# Mutating a nanobody against a GIY-YIG nuclease family protein

The target is a GIY-YIG nuclease family protein from Fusobacteriaceae.

Target sequence: MESNLWYVYMLRCEDNSIYTGIAKNYEKRFKEHLDGVGAKYTKSRKPVKIEKIFQCFTRSEASKLEYKIKKLTKIKKEKLIFE

Starting nanobody, numbered sequentially along the chain: DVQLVESGGGLVQAGGSLRVSCAASGRTSRVQSIGWFRQAPGKEREFVAAISLEDGDTYYADSVKGRFTISRDSAKNTVYLQMNSLKPEDTAVYYCAAGQTLLVPRRSDDYPNVYWGQGTQVTVSS

The predicted pose of the binder on its target:
């Protein structure tokens, strides 16, 4: 049984948009996004920084939280980041 | 900081039931989920169950599905693990853990990985 956490992360992109994803190692995943091998969205919109992470105990928990965050409006995503 | 205190452990016969509790206190506003893990002697700590504090969704390890139920009493800031149909293989120290929402600083080794309780012993005899 893995003892590692799953994380939901929110990235700030160069066009000021927000990308949301999940990973076991969010720093490694961020580097993949920077190198253009992360996701289609971040290939055309270079990431600038990680704004926030959420610690989850399972991939399923992380996936559900990711889905909820992706459905938020930009204003609500910005509010979540500054909370 | 968050403090977690487990209680309710004990000795129970195989096939019996036991309920363990995890009381959370301190700076709980950033706690998004509470989970239970267990560790038997000589084994790695393994995931048992978790509950999201925002929406109440629950998650279980395959080995406990249908036998264990995690629930929350938000009025008392307490999470419960009801363990039914207990087997000797369920014998372990049961730990609760709190997962947090974190701002990501530029560099940080200062953030705790997870807050853990001290554990409560559950022993299932044959």
């Amino acid at each position: 049984m893995e003892s590692n956490l799953w994380y939901v992360y929110m990235l700030r992109c160069e066009d000021n948009s927000i990308y949301t994803g999940i990973a076991k190692n969010y720093e490694k995943r961020f580097k993949e996004h920077l190198d253009g091998v992360g996701a289609k969205y971040t290939k055309s919109r270079k990431p600038v920084k990680i704004e926030k992470i959420f610690q989850c105990f399972t991939r399923s928990e992380a996936s559900k939280l990711e889905y909820k965050i992706k459905k938020l409006t930009k204003i609500k995503k910005e509010k979540l980041i500054f909370e | 900081d968050v403090q977690l205190v487990e209680s309710g452990g004990g000795l129970v016969q195989a096939g019996g039931s036991l309920r363990v509790s995890c009381a959370a206190s301190g700076r709980t506003s950033r706690v998004q989920s509470i989970g239970w893990f267990r560790q038997a002697p000589g084994k790695e700590r393994e995931f048992v169950a978790a509950i999201s504090l925002e929406d109440g969704d629950t998650y279980y390890a395959d080995s406990v599905k249908g036998r264990f139920t995690i629930s929350r009493d938000s009025a008392k800031n307490t999470v419960y693990l009801q363990m039914n149909s207990l087997k000797p293989e369920d014998t372990a120290v049961y730990y609760c853990a709190a997962g947090q929402t974190l701002l990501v600083p530029r560099r940080s080794d200062d953030y705790p990985n997870v807050y853990w309780g001290q554990g409560t012993q559950v022993t299932v005899s044959s």

All structures and binding effects here are model predictions, and experiments might show something different.

## R to Y at position 30, S to P at position 33

In the binder's CDR1, R30 sits near the like-charged target K52, while S33 touches target F57 and hydrogen-bonds to E61. What happens when both are replaced?

The variant ranks far below the starting design, which remains the parent. No reliable pose emerges. Proline cannot make serine's hydrogen bond and may distort the loop, but either mutation could be responsible.

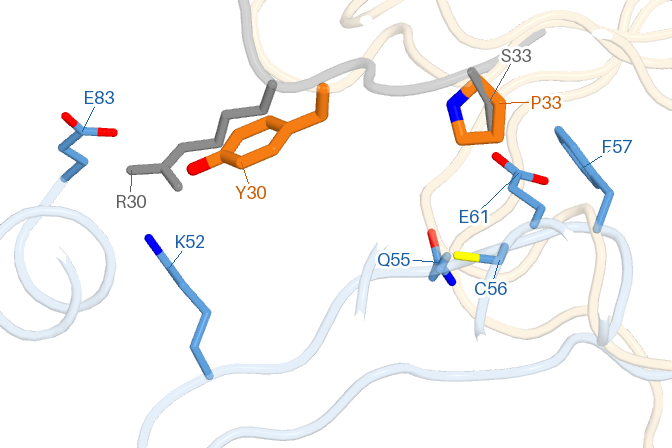
R to Y at position 30 and S to P at position 33, overlaid on the parent's pose near target K52, F57 and E61, with old side chains gray, new ones orange and target residues blue. Here and below, any dashes link polar atoms that lie close in one sampled model; the text goes by what most predictions agree on, which may be fewer bonds.

## Q to R at position 100, V to R at position 104

In CDR3, the backbone of Q100 hydrogen-bonds to target Q55, and V104 rests against target I50, K52 and I53. How do two arginines fare along this strand?

Predicted binding is improved, and the variant becomes the parent. R100 keeps the backbone bonds. R104 forms a backbone hydrogen bond and a salt bridge with target E51, despite nearby K49. Binder P105 and Y111 also reach target I50 and Y7, respectively. The E51 pairing plausibly helps, though neither mutation is tested alone.

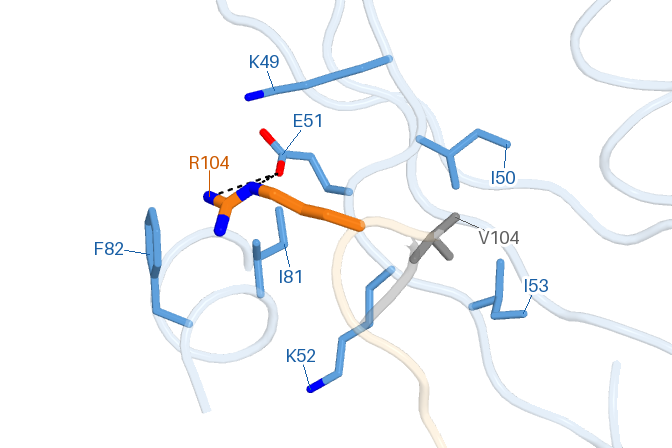
V to R at position 104, with target K49, I50, E51 and I53.

## T to K at position 101

Binder T101 lies against target K52 and F54. What does a lysine do here?

It scores far above the parent and is carried forward. K101 touches only F54, while binder Q32 packs against target F54 and L65, and binder R100 against Q55. A flexible, unbranched chain may let its neighbors settle, although the contacts do not fully explain so large a gain.

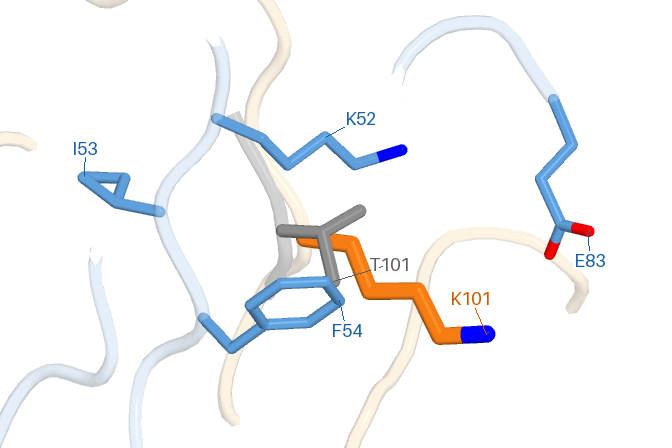
T to K at position 101, with target K52 and F54.

## K to V at position 101

Binder K101 now rests on target F54. How does a short, hydrophobic valine compare?

The variant ranks lower, so lysine stays. V101 touches both K52 and F54, as threonine did, but binder Q32 loses target L65 and binder L103 loses target I81. Valine and threonine both branch next to the backbone, a shape that seems to suit this spot less well.

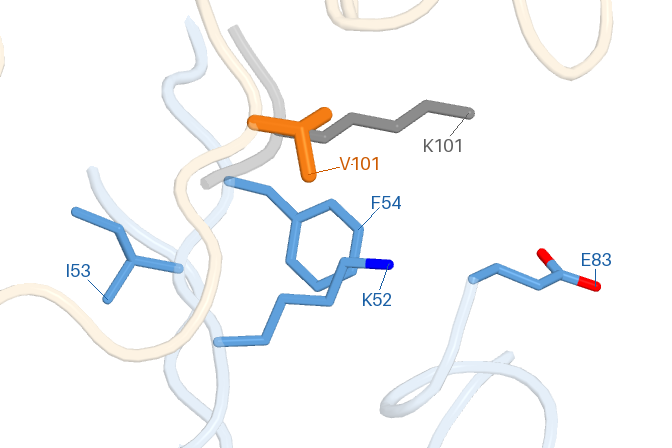
K to V at position 101, with target K52 and F54.

## V to D at position 114

Late in CDR3, V114 packs against L5 in a target loop. What follows from making it acidic?

Predicted binding is sharply reduced, and the mutation is dropped. D114 finds no lasting partner, and binder contacts with target F54, I81 and E51 are lost. A carboxylate is probably a poor neighbor for leucine.

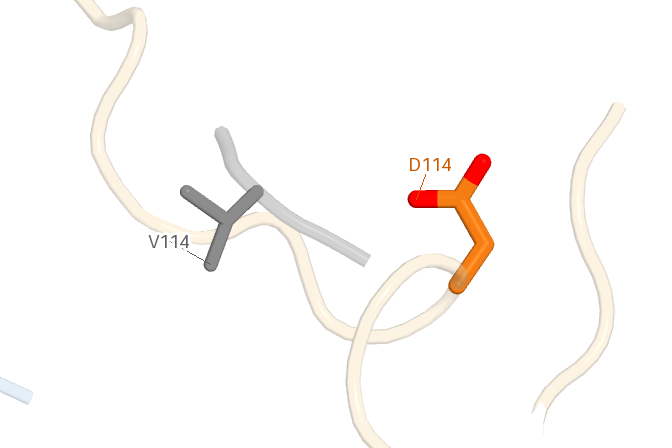
V to D at position 114, with the parent laid onto the variant's pose.

## I to N at position 34

I34 in CDR1 only grazes target F57. Does making it polar matter?

The mutation is expected to hurt and is not kept. N34 still grazes F57. Binder S52 and E54 gain contacts with target E61 and L65, while binder R100 stops packing on Q55. These shifts explain little; isoleucine may instead be supporting the nanobody's own core.

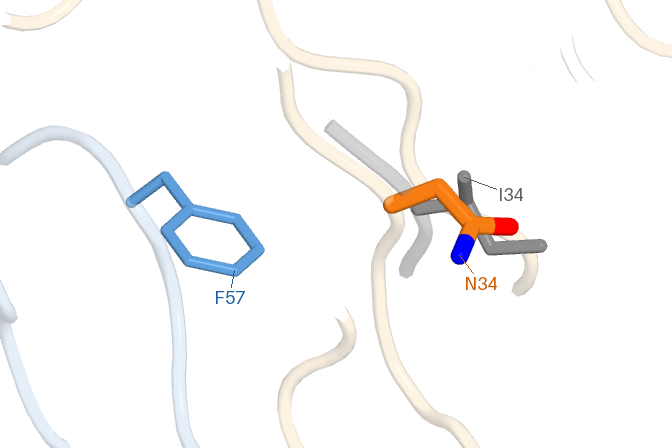
I to N at position 34, with target F57.

## G to D at position 99, R to P at position 100, R to Y at position 107

In CDR3, G99 brushes target Q55 and F57, R100 bonds to Q55 through its backbone, and R107 touches target E27. What is the combined effect?

The variant scores far below the parent, which stands. Its pose is too uncertain to read. Proline lacks the backbone NH used in strand pairing, and aspartate may crowd F57, but the three effects cannot be separated.

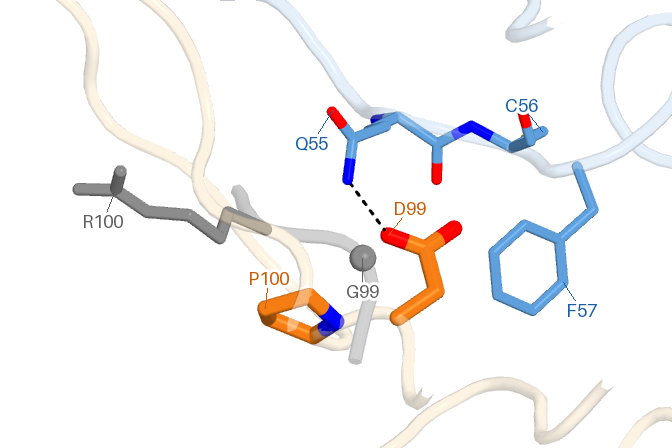
G to D at position 99 and R to P at position 100, with target Q55, C56 and F57.

## L to Y at position 103

Binder L103 lies on I81 and F82, near the target's C-terminus. How does an aromatic ring fare there?

This variant is predicted to bind better and becomes the parent. Y103 touches the same residues, so no new partner explains the gain. Its broad ring may cover the hydrophobic patch more fully.

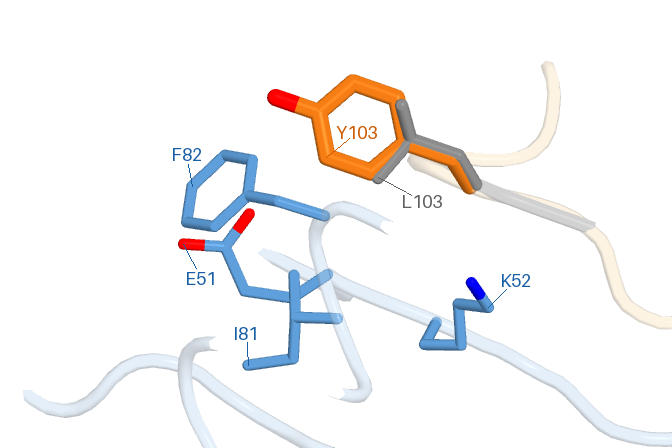
L to Y at position 103, with target I81 and F82.

## G to A at position 35

Binder G35 makes only glancing contact with target F57. What does one added methyl group do?

It ranks far lower, and glycine stays. A35 does pack on F57, but binder Q32 loses target F54 and L65, and binder R100 loses a hydrogen bond to Q55. Glycine probably leaves room for the F57 ring, so filling that space disturbs the surrounding fit.

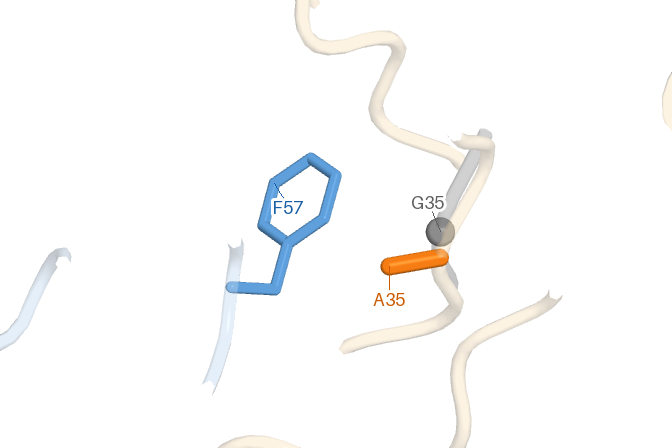
G to A at position 35, with target F57.

## V to I at position 114

Binder V114 still rests against target L5. What about a slightly larger hydrophobic residue?

Predicted binding is reduced, so the parent is retained. I114 keeps L5 and reaches target Q55, while binder R100 stops packing on Q55. The two side chains may compete for space.

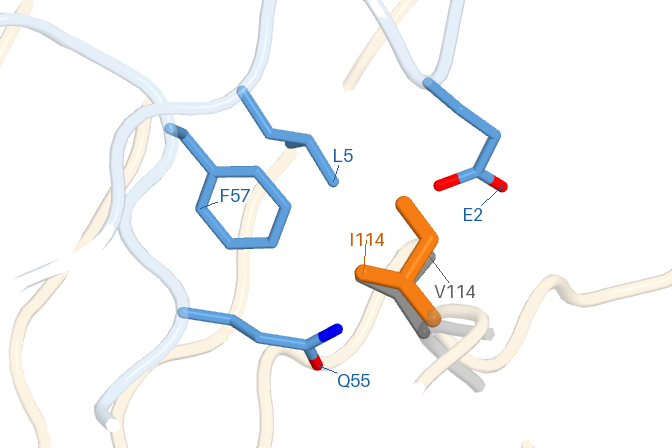
V to I at position 114, with target L5 and Q55.

## S to E at position 33, G to N at position 35, R to G at position 107

Binder S33 and G35 border target F57, with S33 hydrogen-bonded to E61. Binder R107 touches target F30 and forms a salt bridge with E27. How do these three mutations fare together?

The variant falls far below the parent in rank and is discarded. The model finds no convincing pose. Glutamate could repel E61, asparagine could crowd F57, and glycine cannot make the salt bridge; any of these might contribute.

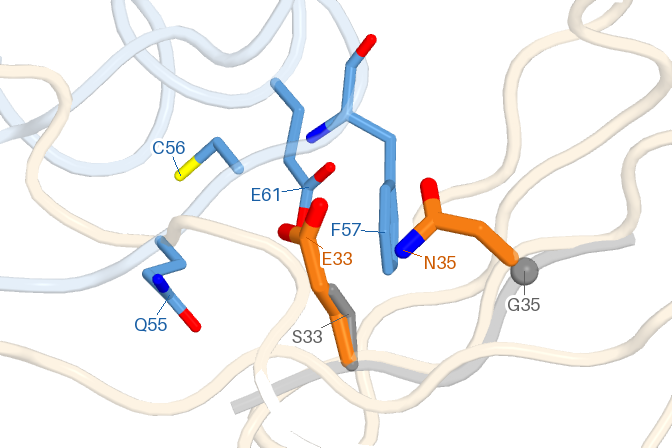
S to E at position 33 and G to N at position 35, overlaid on the parent's pose near target F57 and E61.

## Y to W at position 103, Y to S at position 111

Binder Y103 covers target I81 and F82. Binder Y111 packs against target Y7, N25, Y26 and E27, hydrogen-bonding to N25 and the backbone of Y26 and E27. What if one grows and the other shrinks?

The variant is predicted to bind much worse, and both tyrosines stay. W103 moves toward target K52 and E83, bonding to the backbone of I81 and E83. S111 has no stable contact. Losing the Y111 ring is the likelier cause, though tryptophan may share the blame.

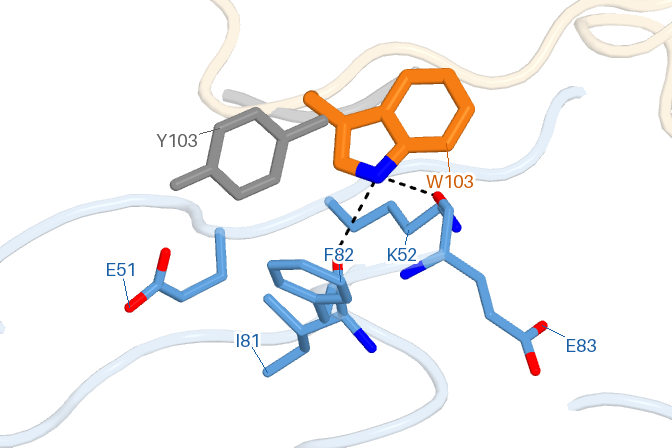
Y to W at position 103, with target K52, I81, F82 and E83.

## Y to E at position 111

Can glutamate take over the packing and hydrogen bonds of binder Y111 around target Y7 and N25 to E27?

It scores far below the parent and is dropped. E111 makes no lasting contact, and binder Q32 and R100 lose contacts with target F54 and Q55. This single mutation suggests that Y111 is an anchor. Glutamate lacks its ring and may also repel target E27.

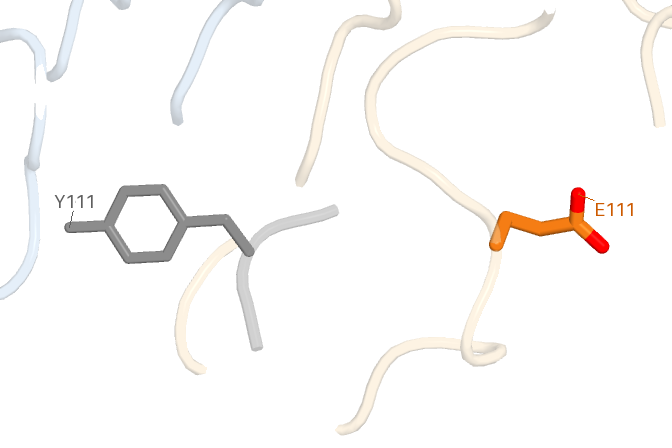
Y to E at position 111, with the parent laid onto the variant's pose.

## Q to N at position 32, L to I at position 102, V to I at position 114

Binder Q32 touches target F54 and L65, L102 packs and pairs backbones with target I53, and V114 touches target L5. What do three conservative mutations add up to?

The variant ranks higher and becomes the parent. N32 keeps F54 and hydrogen-bonds to the backbone of target Q55, while binder E54 takes up L65. I102 preserves the I53 contacts, and I114 touches target E2, L5 and Q55. Since I114 alone ranks lower, the gain presumably comes from the other mutations or from the combination.

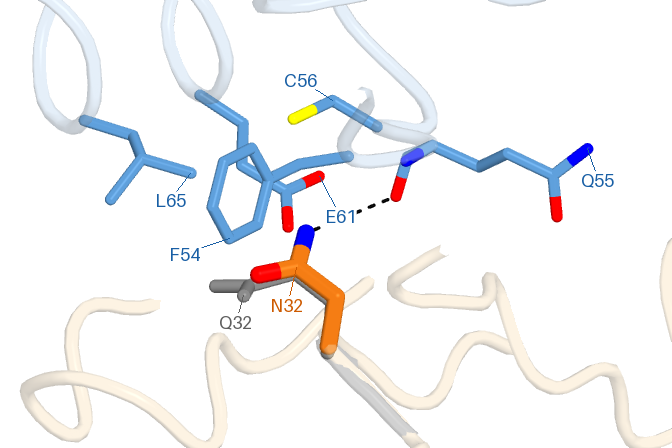
Q to N at position 32, with target F54, Q55 and L65.

## R to L at position 100, P to R at position 105, Y to S at position 111

Binder R100 bonds to target Q55, P105 lies on target I50 and I53, and Y111 sits against target Y7 and N25 to E27. How does this reworked CDR3 compare?

Predicted binding is greatly reduced, leaving the parent in place. L100 keeps the backbone bonds. R105 takes the salt bridge with target E51 from binder R104 and lies near the like-charged target R12. S111 again has no steady partner, which probably accounts for much of the loss.

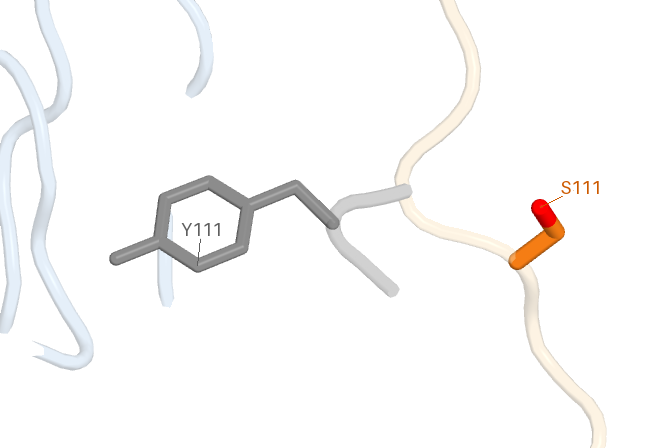
Y to S at position 111, with the parent laid onto the variant's pose.

## D to E at position 57, G to L at position 99

D57 in CDR2 forms a salt bridge with target K64, and binder G99 lightly touches target Q55 and F57. What happens when both are enlarged?

The variant ranks far lower and is set aside. E57 keeps the bridge. L99 presses against target L5, Q55, C56 and F57, the pose shifts, and binder N32 loses F54 and Q55. Crowding by leucine is the more plausible cause.

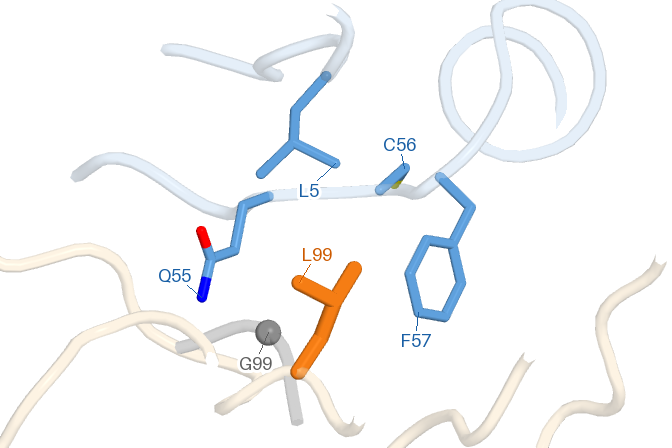
G to L at position 99, with target L5, Q55, C56 and F57.

## D to S at position 57

Binder D57 pairs with K64 on a target helix. What is the effect of removing its charge?

Predicted binding is essentially unchanged, and the parent is kept. S57 touches K64 while binder D55 takes over the salt bridge, which probably compensates.

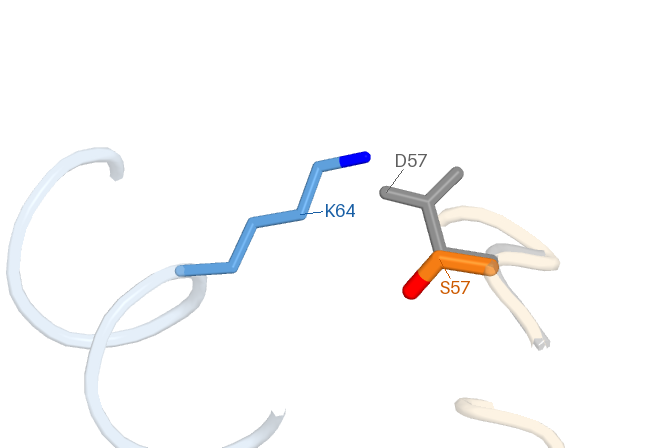
D to S at position 57, with target K64.

## What this target wants from a binder

The best design ranks far above the start and has a confidently predicted interface. It carries the new residues N32, R100, K101, I102, Y103, R104 and I114.

Final sequence: DVQLVESGGGLVQAGGSLRVSCAASGRTSRVNSIGWFRQAPGKEREFVAAISLEDGDTYYADSVKGRFTISRDSAKNTVYLQMNSLKPEDTAVYYCAAGRKIYRPRRSDDYPNIYWGQGTQVTVSS

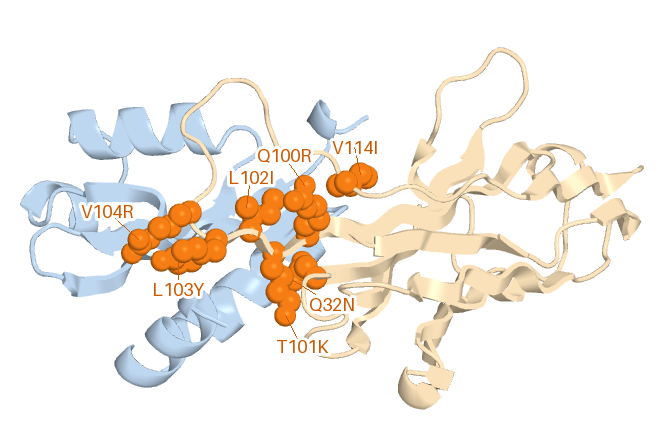
The final complex, with the target pale blue, the binder pale orange and the mutated side chains as orange spheres.

The predictions favor a CDR3 that runs along the target's strand, with binder positions 100, 102 and 104 making backbone hydrogen bonds to target Q55, I53 and E51. They prefer lysine to threonine or valine at 101, tyrosine at 103 over target I81 and F82, and tyrosine at 111 beside target Y7 and N25 to E27. Binder arginines at 104 and 107 meet target E51 and E27, though neither is tested alone. Position 114 suits a modest hydrophobic residue against target L5, and an acid near target K64 can apparently come from binder position 55 or 57.

Target F57 sits among binder S33, F37, F47, A50 and A97, and the predictions favor leaving it room with glycine at 35 and probably at 99. They argue against replacing Y111, putting an acid at 114 or a polar residue at 34, and, less certainly, using proline at 33 or 100. Added contacts seem to help only when the existing fit survives.